Minibinder design against UPF0146 protein IPdc08_01798

Target, the archaeal UPF0146 protein IPdc08_01798: MQEILEYILKNYSSASKIVEVGVGNHTEVLTKLKEKIDGEVTGVDIKDLKGIDRDDIFNPKLEIYRRAELIYAIRPEPELYPALKKIARYVKADLIIRPFSGDCCLDIEGLKLVNYGREFFYIMKG

Starting binder: QDEIEELRDYLEDLEDDYRQLAELILKTARAIRRFERRGGGGGEESREAYERARRRLARLMRSYFAVYRKIRRLRAELRRQ

Backbone model:
Amino acid sequence: MQEILEYILKNYSSASKIVEVGVGNHTEVLTKLKEKIDGEVTGVDIKDLKGIDRDDIFNPKLEIYRRAELIYAIRPEPELYPALKKIARYVKADLIIRPFSGDCCLDIEGLKLVNYGREFFYIMKG
Amino acid sequence: QDEIEELRDYLEDLEDDYRQLAELILKTARAIRRFERRGGGGGEESREAYERARRRLARLMRSYFAVYRKIRRLRAELRRQ
């Protein structure tokens, strides 16, 4: 996860609000961003997890995402992509998706493939 | 040496992807088997769920083998170092 962390720190270090969707039990990136970014950095998951806001991205509580400059998700199920795009567009946030490394070259409306180091992300500007 | 450590970190990320895909594949395969044991009962919504699970499994398998190939190439590269 070093590349997505570095990319966010390079491009969003002065963001006032960043939200990770679908954190699960993999809190490394979220924790490091909270330590290094002065703005608000929060995580969401459909499960009720410690230190993570509970939310269903298909029926989102908009206050969680309002004024976010970046929404990102790590290894989300592809079925979540439309919901992620919808909420990012609604609140006018940038969206970053780091898929499984084997999911390259999906042609997804509105998402641009960006290579960074040895990894790639799908990015949509808000 | 820093380059070797970067390759090992990337390998760890690929191995994490591989493990998560394996878990999703097993879960999806179990759901498909449960449907097949019921003999296709349950109407239109159950059939649609079955077909979605089959498409999901195919997608997960493709991703799984793509990650496997990346892991193999990277391990070979690390042995040359």

All structures and outcomes here were computed predictions, and nothing was measured at the bench.

1. Versus the starting binder, the first parent sequence, E6->Q/Q20->E/L21->E/R59->Y was predicted to bind far worse. In the parent, binder E6 formed a salt bridge with target R118, binder Q20 and L21 lay against target F100, and binder R59 rested on target P78. The candidate had no reliable pose, but two new acids beside an aromatic ring may have been costly.

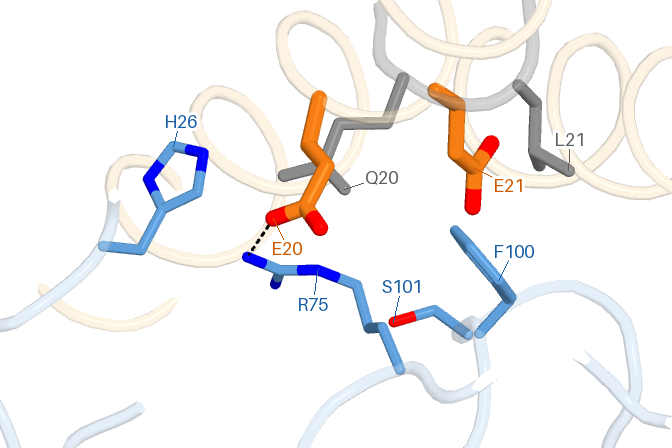
Q20->E/L21->E near target H26, R75 and F100, with old side chains gray, new ones orange and target residues blue. Only one of the repeated predictions is pictured each time, with dashes for its possible hydrogen bonds; a bond that most other predictions lack is treated as absent in the text.

2. With Y10->D/D16->A/K70->Q, the modelled binder appeared to bind much less tightly. Binder Y10 had leaned on target R118, binder D16 had grazed target R75, and binder K70 had hydrogen-bonded to the target S101 backbone. The new placement was uncertain, so losing the ring against arginine was only one possible cause.

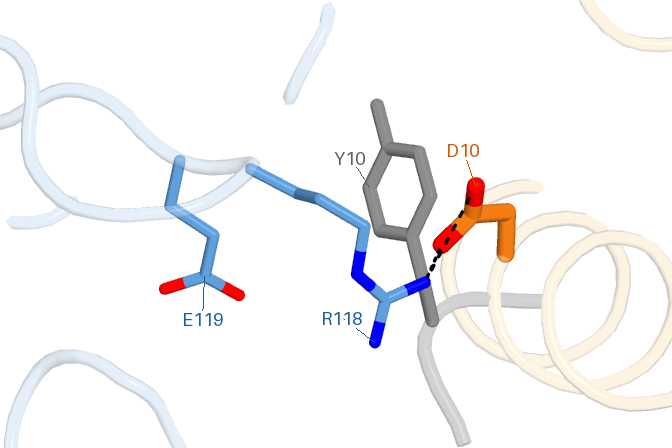
Y10->D beside target R118 and E119.

3. With E6->M/Y10->F/D13->G/A66->Y in place, the binder was predicted to underperform the parent sequence. No dependable complex emerged. Binder D13 had hydrogen-bonded to the target M1 backbone, and binder E6 and Y10 had engaged target R118. Glycine may have loosened the first helix, while tyrosine may have crowded the spot where binder A66 met target G102.

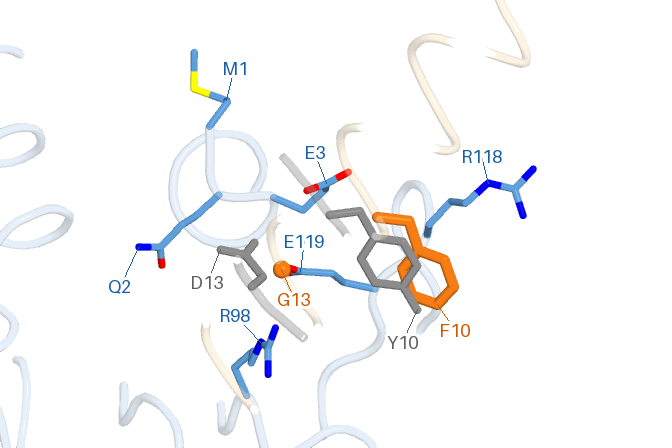
D13->G/Y10->F near target M1, E3, R118 and E119.

4. With D17->Y/L24->V/R56->K, computed binding came out far weaker than for the parent sequence. Binder D17 had formed salt bridges with target R75 and R98 and hydrogen bonds with target S101. Binder L24 had touched target F100, and binder R56 had paired with target E77. The candidate could not be placed reliably, plausibly because a bulky neutral ring could not replace an acid held by two arginines.

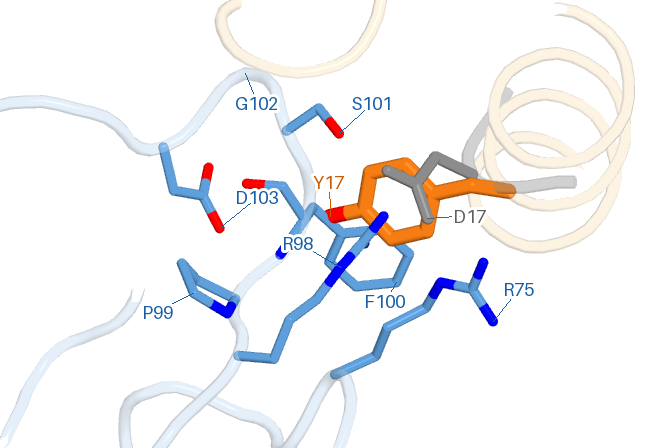
D17->Y laid onto the parent's pose, among target R75, R98, F100 and S101.

5. For Q1->M/L21->Q/A66->I/R79->A, the direction of predicted binding was upward, and this candidate became the parent sequence. Binder Q21 kept leucine's contact with target F100, and binder I66 stayed against target G102, perhaps covering it better than alanine had. Binder positions 1 and 79 made no lasting contact. Elsewhere, binder D13 gained a backbone hydrogen bond to target R75, and binder L24 reached target E77. No single mutation could be credited.

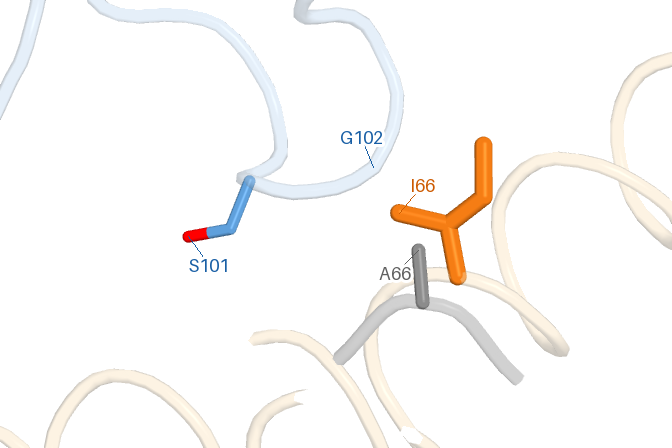
A66->I beside target S101 and G102.

6. Versus the new parent sequence, L24->H/L60->F/S63->W was predicted to bind far worse. Binder L24 had sat against target E77 and F100, binder L60 had brushed target E77, and binder S63 had fitted against target G102 while hydrogen-bonding to target D103. Three rings may have been too bulky here, though there was no trustworthy pose to confirm it.

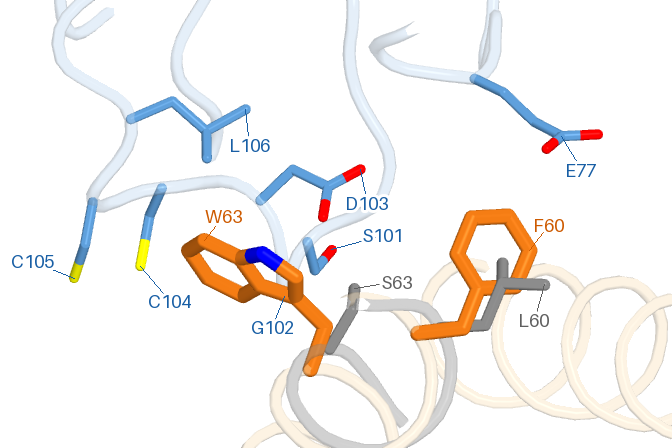
S63->W/L60->F overlaid on the parent's pose, near target E77, G102 and D103.

7. With L7->M/L14->R/R56->E, the binder appeared in the prediction to hold the target much less tightly. Its position was unresolved. Binder L7 had contacted target R118, and binder L14 had only skimmed target S101. Binder R56 had paired with target E77 and lain against target E79, so reversing its charge probably introduced repulsion.

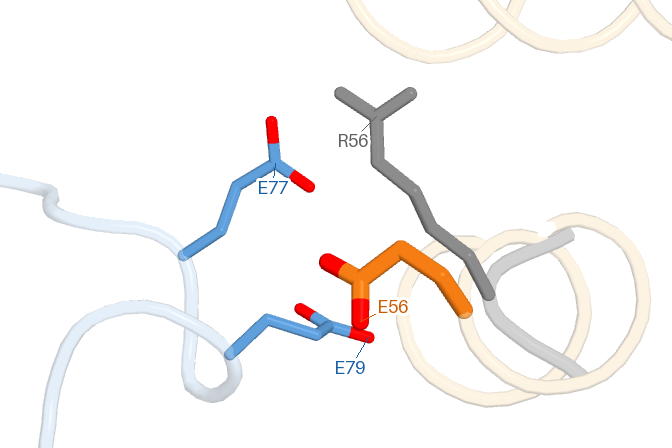
R56->E laid onto the parent's pose, beside target E77 and E79.

8. With D13->T/R56->E/R59->Y in place, the binder fell far short of the parent sequence in predicted binding. Binder R56 and R59 had supplied the second helix's salt bridges to target E77 and E79. Removing both positive charges and adding an acid likely mismatched that patch. Without a credible pose, the effect of binder T13 could not be read.

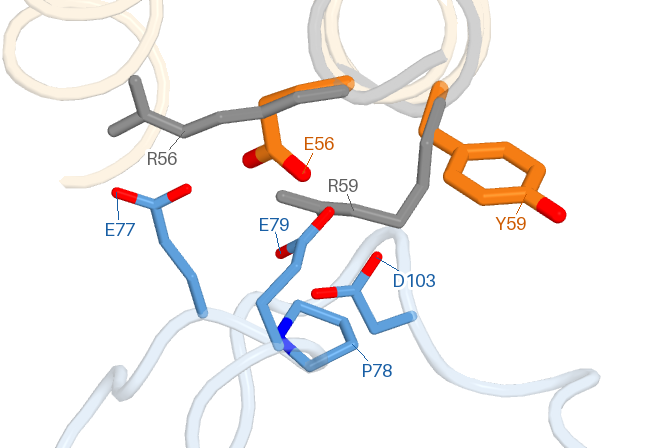
R59->Y/R56->E overlaid on the parent's pose, near target E77, P78 and E79.

9. With D13->V/R59->K/I66->Y, predicted binding came out far weaker than for the parent sequence. The new contacts could not be assigned. Valine offered no hydrogen-bonding side chain where binder D13 had met target M1, lysine kept the charge but not the shape of binder R59, and tyrosine again added bulk near target G102. Any of these could have contributed.

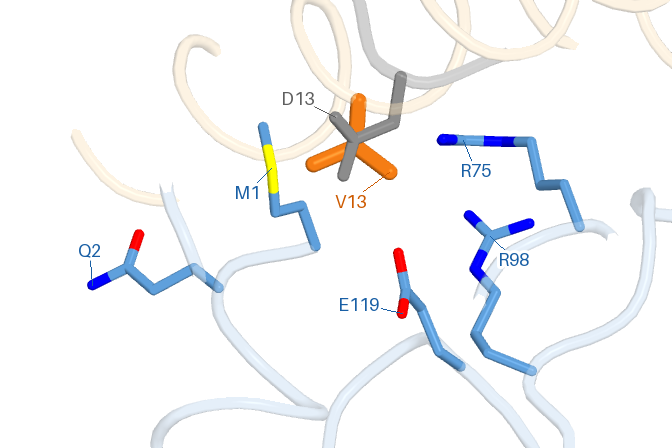
D13->V among target M1, R75, R98 and E119.

10. L7->V/Q20->I/R56->K/S63->N moved predicted binding downward from the parent sequence. The shorter binder V7 scarcely reached target R118, binder I20 lost glutamine's hydrogen bond to target H26, and binder I66 came away from target G102. These losses apparently outweighed the gains: binder K56 paired with both target E77 and E79, and binder N63 added a hydrogen bond to the target G102 backbone.

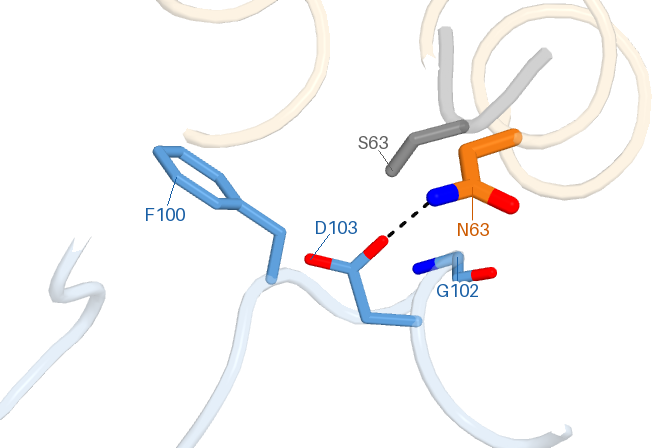
S63->N beside target F100, G102 and D103.

11. Versus the parent sequence, D13->S/D16->I/R56->K was predicted to bind far better, and all three mutations were carried forward. Binder D13 had sat near the like charges of target E3 and E119. Serine removed that charge and hydrogen-bonded to target R75, R98 and E119. Binder I16 settled against target R75, which aspartate had hardly reached, and binder K56 kept the salt bridge to target E77. Reduced repulsion, new hydrogen bonds and added packing were plausible causes, although none was isolated.

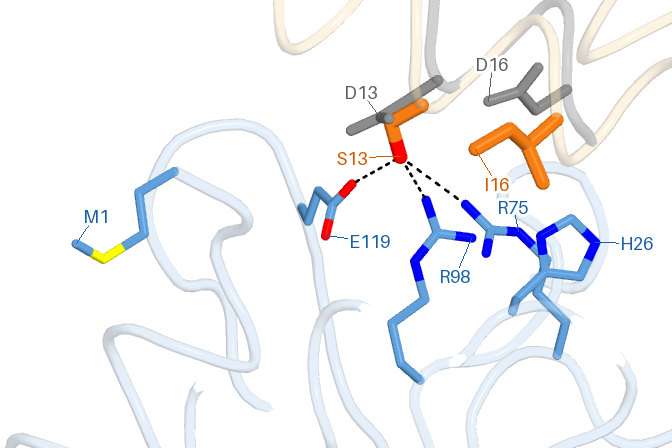
D13->S/D16->I near target R75, R98 and E119.

12. With D2->T/E23->P/L24->I, the modelled binder appeared to bind more tightly, and it became the parent sequence. Binder I24 touched target E77 and F100 as leucine had, while binder positions 2 and 23 had no stable target partner. Binder Q20 gained packing against target H26, and binder K70 lost its hydrogen bond to target S101. These shifts did not clearly explain the gain, particularly as proline usually strains a helix.

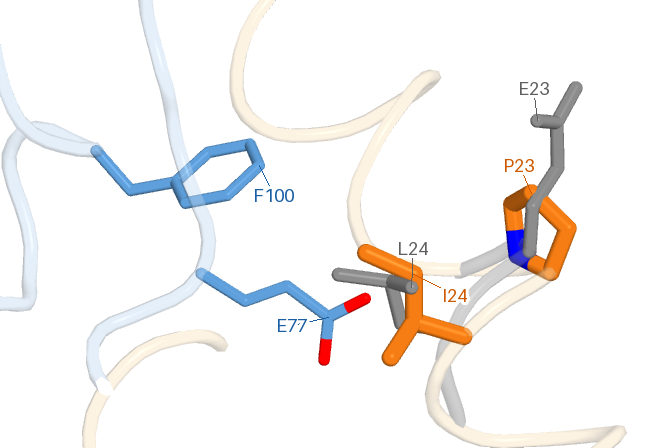
L24->I/E23->P with target E77 and F100.

13. With S13->G/I24->V/E48->R in place, the binder was predicted to underperform the parent sequence. Binder G13 kept the backbone hydrogen bond to target R75 but lost serine's side-chain bonds to target R75, R98 and E119. Binder V24 left target F100 and only grazed target E77, and binder position 48 stayed out of the interface. Either shortened side chain could have accounted for the decline.

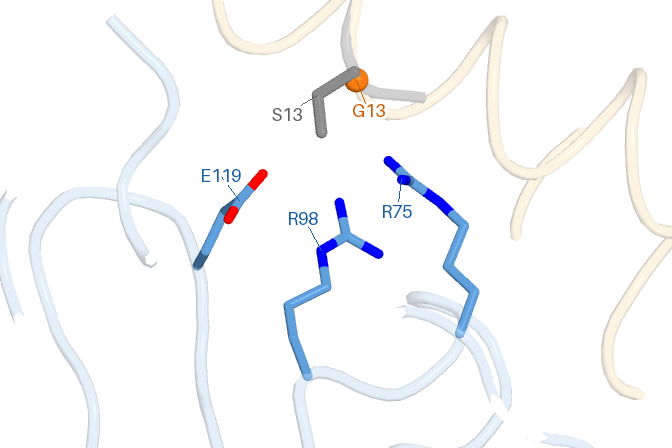
S13->G beside target R75, R98 and E119.

14. With Q20->M/P23->D/L26->A/E51->L, computed binding came out about equal to that of the parent sequence, which was retained. Binder M20 gave up the hydrogen bond to target H26 but lay against target R75 and F100. The other mutated sites made no persistent contact. Binder I16 reached target H26, and binder D17 and K70 regained bonds to the target S101 backbone, which may have compensated.

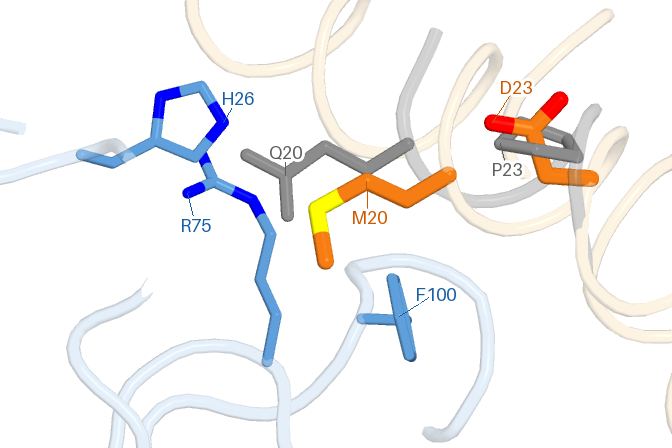
Q20->M/P23->D with target H26, R75 and F100.

15. For I16->M/Q20->N/R59->Q, predicted binding moved sharply downward from the parent sequence. Binder I16 had rested on target R75, binder Q20 had bonded to target H26, and binder R59 had paired with target E79. No convincing pose was found. Asparagine may have been too short, and neutral glutamine could not have kept the salt bridge.

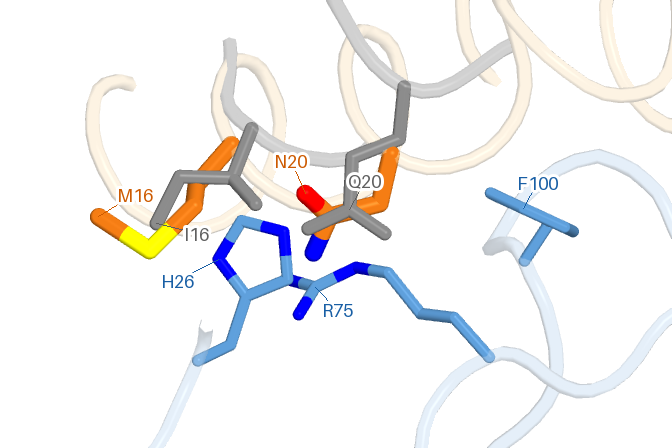
Q20->N/I16->M laid onto the parent's pose, near target H26, R75 and F100.

16. Versus the parent sequence, Y10->R/I16->V/R59->L/S63->D was predicted to bind far worse. Its binding geometry remained uncertain, but charge mismatch was a likely cause. In the parent's arrangement, binder R10 would have faced target R118, binder D63 would have faced target D103, and binder L59 would have offered no charge to target E79.

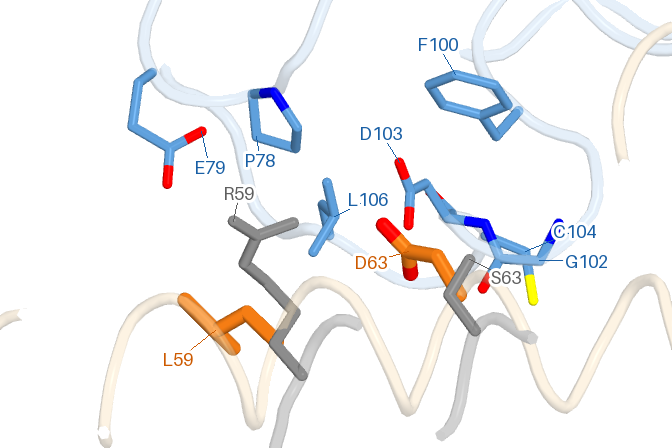
S63->D/R59->L overlaid on the parent's pose, near target P78, E79, G102 and D103.

The best design was candidate 12, which combined the mutations of candidates 5, 11 and 12 and was predicted to bind far better than the start.

Final binder: MTEIEELRDYLESLEIDYRQQAPIILKTARAIRRFERRGGGGGEESREAYERARRKLARLMRSYFIVYRKIRRLRAELARQ

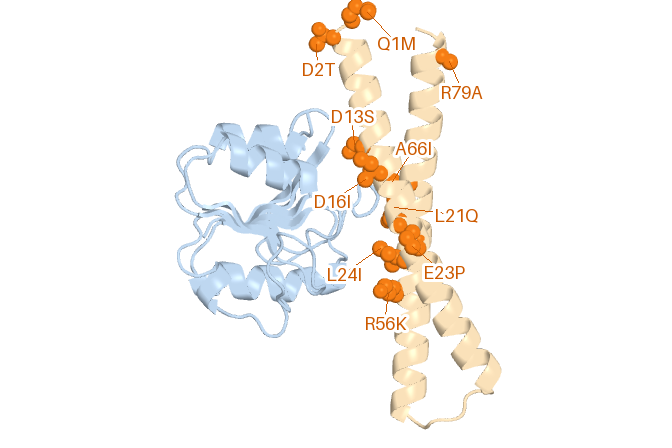
The final complex, with the target pale blue, the binder pale orange and side chains that differ from the start as orange spheres.

Because mutations always came in groups, the preferences at single positions were inferences. On the binder's first helix, the predictions favored an acid at 17 between target R75 and R98, and a small, neutral hydrogen-bonding serine at 13, where target E119 also lay close. They favored packing from binder L7 and Y10 on target R118, binder I16 on target R75, and binder Q20, Q21 and I24 around target F100. Methionine appeared tolerable at 20.

On the binder's second helix, the predictions favored lysine or arginine at 56 and arginine at 59, facing target E77 and E79. They also favored a small polar serine at 63 for target D103, and aliphatic binder I66 and V67 over target G102 and S101.

Candidates with weaker predicted binding suggested what to avoid in the binder: acids at 56 or 63, large rings at 17, 63 or 66, glycine at 13, valine at 24, and replacement of Y10 or R59.